An exposed strand edge poses a double chemical problem: its backbone needs hydrogen-bond partners, while the oily side chains around it need cover from water. This site on precorrin-2 dehydrogenase from Furfurilactobacillus rossiae sets such an edge beside a helix bearing both hydrophobic and positively charged groups.

The target sequence is: MDAGYPILLNLTDRHVLVVGGGKIAARKINGLLTAGAIVTVIAPKLVDQIDTTKITWYQRNYEAADLRGETIIFAATDDENLNHQIWRSAGQTQWVNDVSNHRTSDFFNVAQVRTKKVLIGISTFGQSPSKAKRLKKQLQDWIGKEAE

The starting minibinder, 82 residues long, is: SVRAELEEIVERLERAIREAEEAGDEESERTLRAFRYVARAAARRNGRLGDVPTVRFELDGEVVEVSLLAGPAEEAEEYLRR

Backbone model:
């Protein structure tokens, strides 16, 4: 990705589709629920970390018709080819995060440092996740050391 | 308030910058100054969405972009109202 535009999305009461129910999907689902999103999940099974009482769960495999009407989609299955296919199938009004391939994603999560009221995002435009993680830890240490 | 927390963050970063300068830690100093720049800009805008400052700088041969966003309750309605 040669250029990125950092944004903060207000997901309160926004509908988000997650395809997949594994550990990566669980991380996305939990972050989305924390942000106040209305989460629909399509997957034949879900790991224990996903609270089924907080989502709308379609217990089945993904079908192409499932993209109709969705705006923000996370393609988070264990099948990289399926994740890519979901991204390819999306129209211009649909934003897909292919969790298996950053080159076929329309958007990404960024590293985050949180205080009580402030969120700081750190991005390397997907080029160095390890460096973004390092910067996150450094910032946490620098702004949190005086907590005593 | 968001502004008050951002100003506190700036103060902590300024202290860390002085410590890095005294230690001769140039990499930390550059990184800290980028974070301070973004935090200061956000404090002036009270952390509002849509005026998020970004800083791009090179660290270890990679471009890093640092963005400061408002807290979790940030509302987008201010920008969509027309």
């Amino acid at each position: 990705m040669d250029a990125g535009y950092p944004i903060l999305l207000n997901l309160t009461d926004r509908h988000v589709l997650v395809v997949g129910g594994g550990k990566i999907a669980a991380r996305k689902i939990n972050g989305l629920l924390t942000a106040g999103a209305i989460v629909t999940v399509i997957a034949p099974k879900l790991v224990d970390q996903i609270d089924t009482t907080k989502i709308t769960w379609y217990q089945r495999n993904y079908e192409a018709a499932d993209l109709r009407g969705e705006t923000i989609i996370f393609a988070a299955t264990d099948d990289e080819n399926l994740n890519h296919q979901i991204w390819r199938s999306a129209g211009q009004t649909q934003w897909v995060n292919d969790v298996s391939n950053h080159r076929t994603s329309d958007f990404f999560n960024v590293a985050q440092v949180r205080t009580k009221k402030v969120l700081i995002g750190i991005s390397t435009f997907g080029q160095s996740p390890s460096k973004a993680k390092r910067l996150k830890k450094q910032l946490q240490d620098w702004i949190g050391k005086e907590a005593e | 308030s968001v502004r008050a927390e951002l100003e506190e963050i700036v103060e902590r970063l300024e202290r860390a910058i002085r410590e890095a300068e005294e230690a001769g830690d140039e990499e930390s100093e550059r990184t800290l100054r980028a974070f301070r720049y973004v935090a200061r800009a956000a404090a002036r805008r009270n952390g509002r969405l849509g005026d998020v400052p970004t800083v791009r700088f090179e660290l270890d041969g990679e471009v890093v972009e640092v963005s400061l966003l408002a807290g979790p309750a940030e509302e987008a309605e201010e920008y969509l109202r027309r």

All structures and binding outcomes here come from calculation, not experiment. Each mutant edits the best binder so far, the incumbent, and replaces it only if predicted to be stronger.

What happens with E5->W and S67->V, given that E5 in the binder's first helix hydrogen-bonds to target T115, K116 and K117, and strand residue S67 pairs backbones with target G121? The mutant is expected to be a far weaker binder. No reliable complex emerges, perhaps because tryptophan cannot replace glutamate's hydrogen bonds.

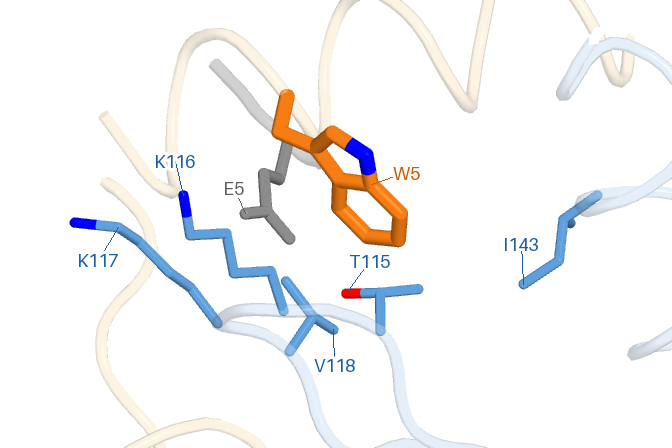
E5->W is overlaid on the earlier pose near target T115 to V118, with the old side chain gray, the new orange and the target blue. These views use one predicted model apiece and draw its polar contacts as dashes; the discussion ignores those that don't recur across predictions.

How do V2->T and L69->V fare, where valine rests on target K117 and leucine pairs backbones with target L119? Predicted binding is about the same. Binder T2 only grazes the lysine, but V69 keeps the pairing and reaches target L8, which may compensate.

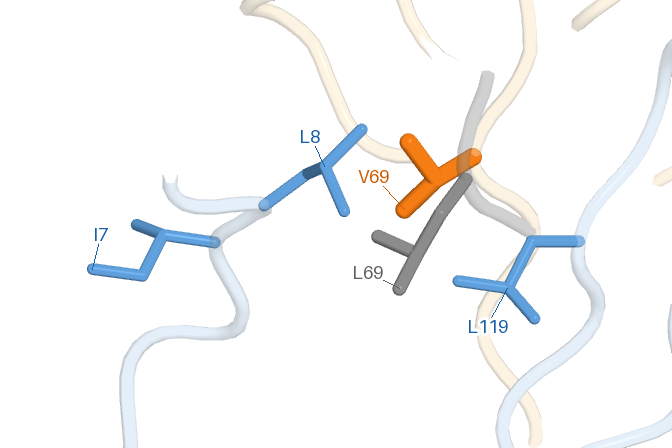
L69->V is shown with target I7, L8 and L119.

What if E5->Y and L69->A replace the glutamate holding the target's T115 loop and the leucine on target L119? A much weaker binder is expected. It cannot be placed with confidence, so the contacts offer no explanation.

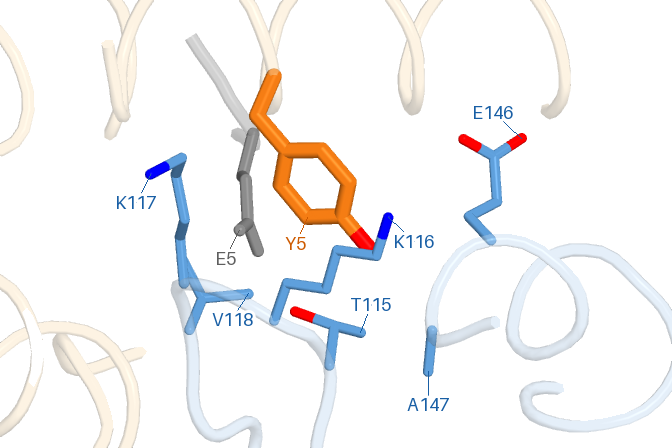
E5->Y appears beside target T115 to V118.

What comes of R56->E and L68->R, at strand positions lying against target F125 and I120 respectively? This should be a far weaker binder, by prediction. Its placement is uncertain, and burying a charge against isoleucine is one plausible cost.

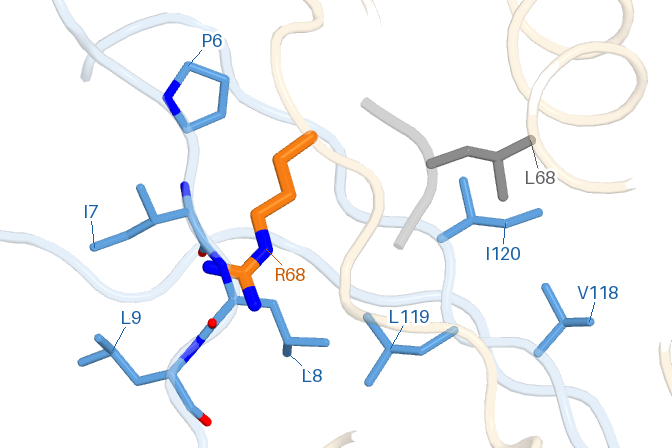
L68->R is overlaid on the earlier pose near target V118 to I120.

How do S67->A and L69->A affect the strand that pairs with target G121 and L119? Expected binding hardly changes. Both backbone bonds fade, while binder A67 settles against target P6. Since A69 is tolerated here, tyrosine looks the likelier culprit in the earlier E5->Y mutant.

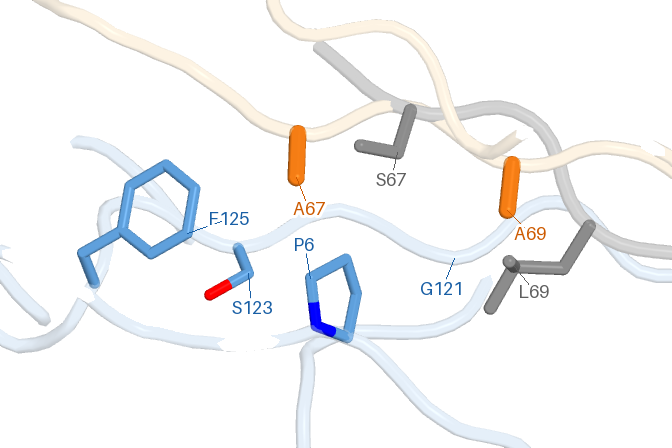
S67->A and L69->A are shown near target P6 and G121, with the old binder overlaid on the new pose.

What about V2->I, E5->D, R12->E and E27->R together? The first two positions touch the target's K117 loop, binder R12 hydrogen-bonds to target I143, and E27 brushes target R134. The result is expected to be a far weaker binder, with no dependable pose. Aspartate may be too short to hold the loop, though any of the edits could contribute.

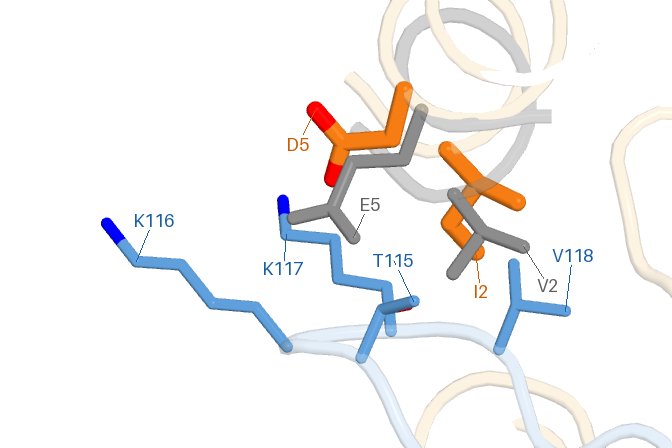
E5->D and V2->I appear with target T115 to V118.

What follows from L32->M and D60->K, when leucine leans on target W142 and aspartate forms salt bridges with target K131 and R134? The prediction is a much weaker binder. No clear arrangement is found, possibly because the new lysine faces two positive charges.

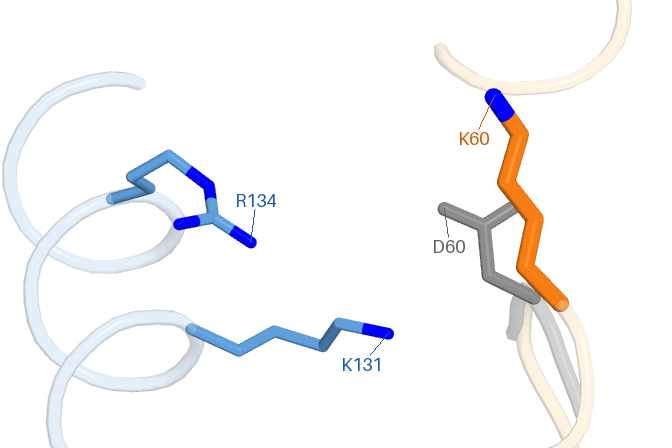
D60->K is shown with target K131 and R134.

Do E65->S and A70->F matter, where glutamate touches target S123 and F125 and alanine skims target L8 and L119? The mutant is expected to bind about equally well. Binder S65 retains both contacts, probably helped by the S123 bond using only backbone, and F70 engages both leucines without evident benefit.

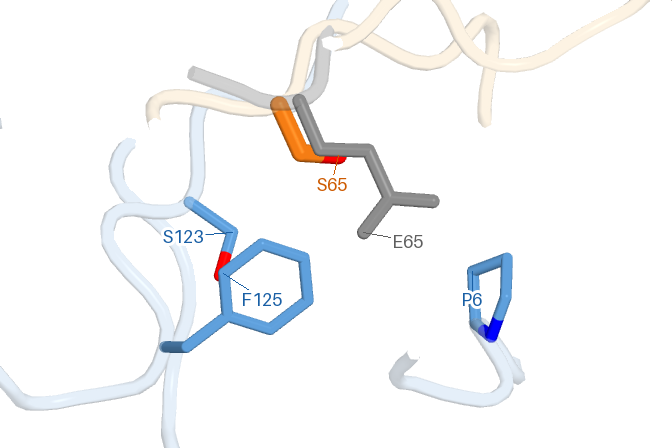
E65->S sits among target P6, S123 and F125.

Where do E5->D, L32->F, V64->Q and L68->G lead, at positions touching the target's T115 loop, W142, L135 and I120 respectively? A far weaker binder is predicted, with no trustworthy pose. Losing two oily strand side chains may hurt, but their effects cannot be separated from the rest.

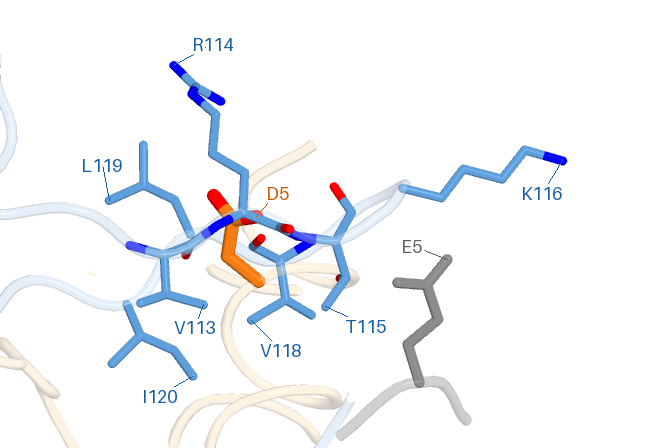
E5->D is overlaid on the earlier pose near target T115, K116 and V118.

What do L6->K, R12->Y, S67->P and A70->F do? The first three positions contact target V118, I143 and G121 respectively, while the alanine skims target L119. This is expected to be a much weaker binder, and its position is unresolved. Lysine may bury a charge, and proline lacks the backbone NH used in strand pairing.

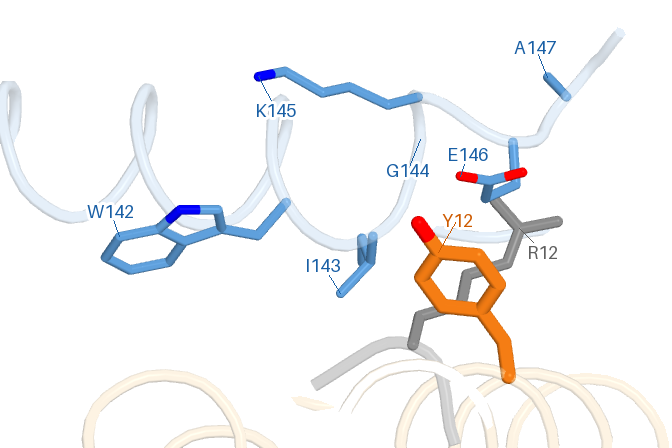
R12->Y is overlaid on the earlier pose near target W142 and I143.

How about E62->G and S67->E, when glutamate bonds to target S128 and K131 and serine pairs with target G121? The expectation is a weaker binder. The pose shifts and both new residues merely graze the target, so the lost salt bridge and hydrogen bonds are likely costs.

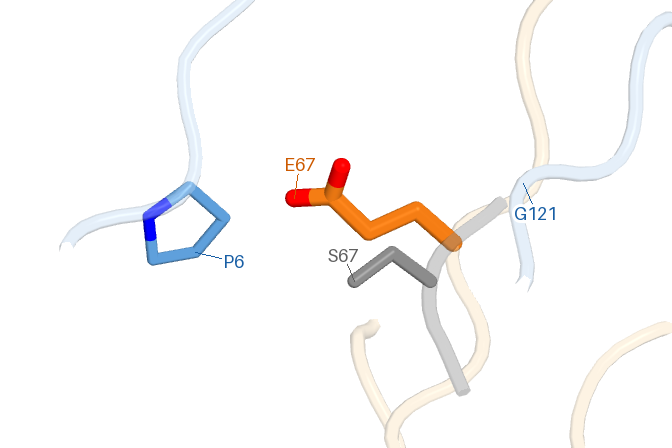
S67->E is shown with target P6 and G121.

What is the effect of L32->A, against target W142, with E74->S, at a position lacking steady contact? The mutant is expected to be a stronger binder and becomes the incumbent. Binder A32 still touches the tryptophan, L13 joins it, and S28 hydrogen-bonds to target Q138. A smaller side chain may let the helices settle around the ring, although S74, which brushes target T34, could contribute.

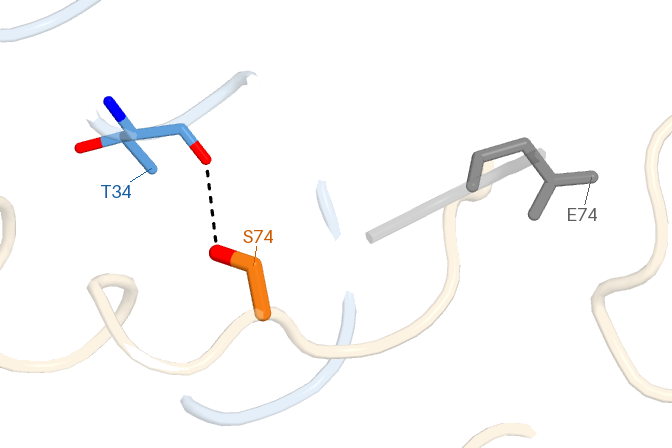
E74->S appears near target T34, with the old binder overlaid on the new pose.

How does this incumbent respond to I9->R and L80->E, where isoleucine covers target V118 and I143 and leucine meets target T34? It is expected to become a far weaker binder. Binder R9 hydrogen-bonds to target I143 but leaves V118, and binder E80 loses contact. One new bond probably cannot repay putting charges at packing positions.

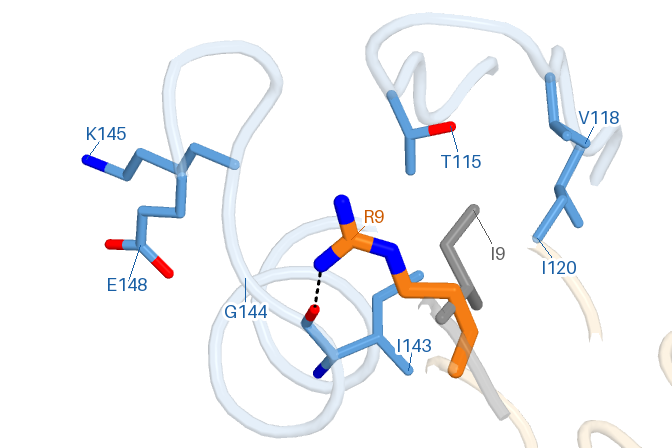
I9->R is shown with target T115, V118 and I143.

What if E5->L replaces the glutamate at the target's T115 loop, and L59->P the leucine on target L135? A weaker binder is expected. Binder L5 lies against target K117, V118 and A147 without hydrogen bonds, and P59 disengages. Either loss could be responsible.

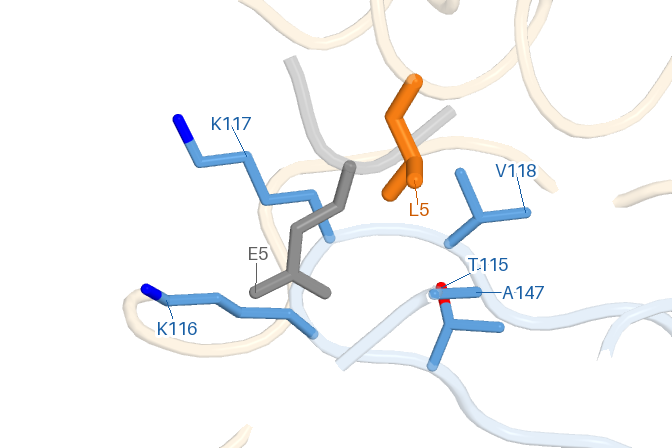
E5->L appears with target T115 to V118 and A147.

What results from I9->V, on target V118 and I143, with L69->W, at a position now resting on target G121? Predicted strength stays about level. Binder V9 loosens its contacts, while W69 gains target V110 and a backbone bond to G121, so the effects may cancel.

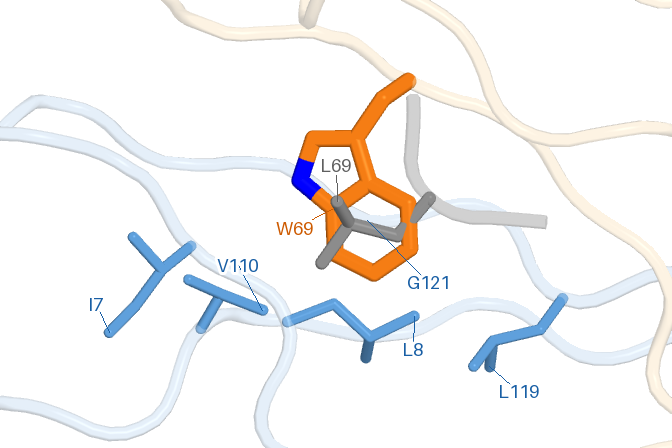
L69->W is shown with target V110, L119 and G121.

How do T31->A, V63->P, L69->F and G71->N combine? Threonine touches target W142 and leucine target G121, while valine and glycine only skim the target near Q127 and K117. The mutant is expected to be a stronger binder, and all four edits carry forward. In a shifted pose, binder F69 nestles among target P6, I7, L8 and L119, and F69 and N71 pair backbones with target L119 and K117. Binder P63 meets target F125, and A31 stays on the tryptophan. Fuller pairing and packing probably help, though no edit is isolated.

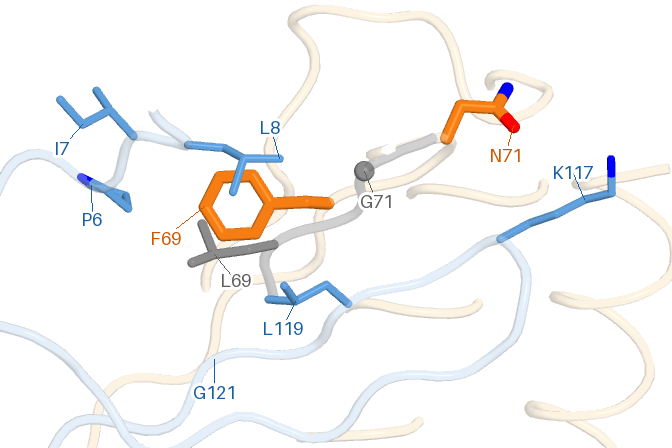
L69->F and G71->N appear with target P6 to L8, K117 and L119.

What about L59->D and E65->Q, where leucine contacts target K131 and L135, and glutamate target S123 and F125? A stronger binder is predicted, making this the incumbent. Binder D59 forms salt bridges with target K131 and R134, while Q65 adds a hydrogen bond to the backbone of target G4. Both the charge match and the new bond may contribute.

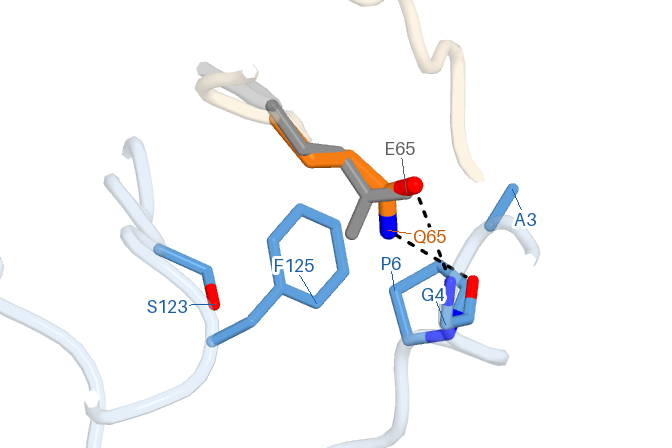
E65->Q is shown with target G4, S123 and F125.

What happens with R56->Y, D59->K, D60->T and A73->E? Binder D59 bridges target K131 and R134, R56 and D60 graze target F125 and K131 respectively, and A73 has no steady partner. This is expected to be a far weaker binder. Tyrosine rests on target F125, but the other new residues make no lasting contact, and reversing the charge at binder position 59 seems the likeliest cause.

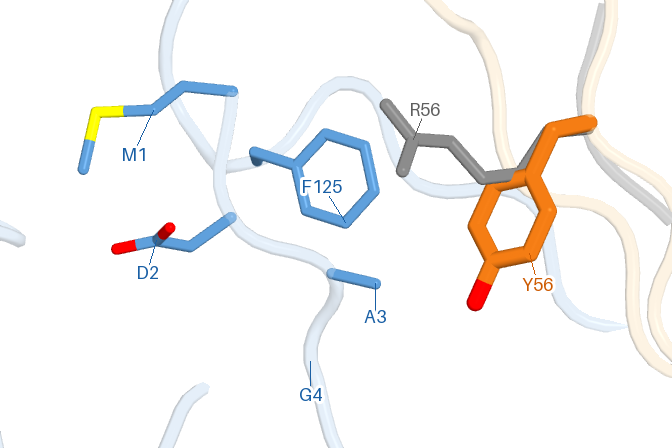
R56->Y appears with target M1 to G4 and F125.

How do S67->E and N71->G fare, when serine contacts target P6 and G121, and asparagine hydrogen-bonds to target R114, T115 and K117? A much weaker binder is expected. The backbone pairing survives, but glutamate leaves target P6 and glycine gives up the asparagine's other contacts, suggesting that pairing alone is not enough.

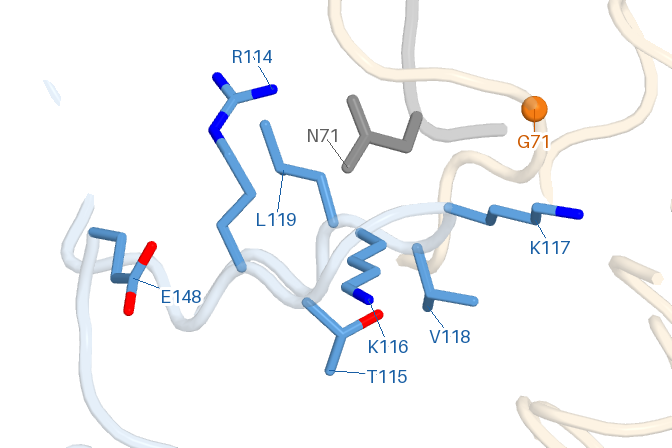
N71->G is shown with target R114 to L119.

The best design overall carries T31->A, L32->A, L59->D, V63->P, E65->Q, L69->F, G71->N and E74->S. It is expected to be a far stronger binder than the start, with a confidently modelled interface.

Its sequence is: SVRAELEEIVERLERAIREAEEAGDEESERAARAFRYVARAAARRNGRLGDVPTVRFEDDGEPVQVSLFANPASEAEEYLRR

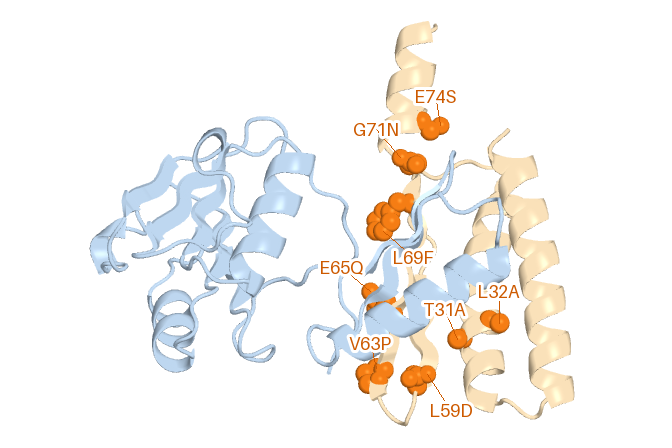
The final complex shows the target in pale blue, the binder in pale orange and the changed side chains as orange spheres.

The predictions favor a binder strand whose positions 65, 67, 69 and 71 pair with target S123, G121, L119 and K117. Side chains reinforce it: oily ones at binder 64 and 68, phenylalanine at 69 (a fairly tolerant position), and hydrogen-bonding amides at 65 and 71. On the binder's helices, they favor glutamate at 5 for the target's T115 loop, hydrophobic residues at 6, 9, 13 and 35, and small ones at 31 and 32 around target W142. Acidic residues at binder 59 and 62 suit the target's K131 and R134 patch.

Because edits always come in groups, these preferences remain inferences. The predictions argue against replacing binder E5, putting charges at packing positions 6, 9 and 68, placing glutamate or proline at 67, stripping the side chain from 71, or facing the target's basic patch with lysine.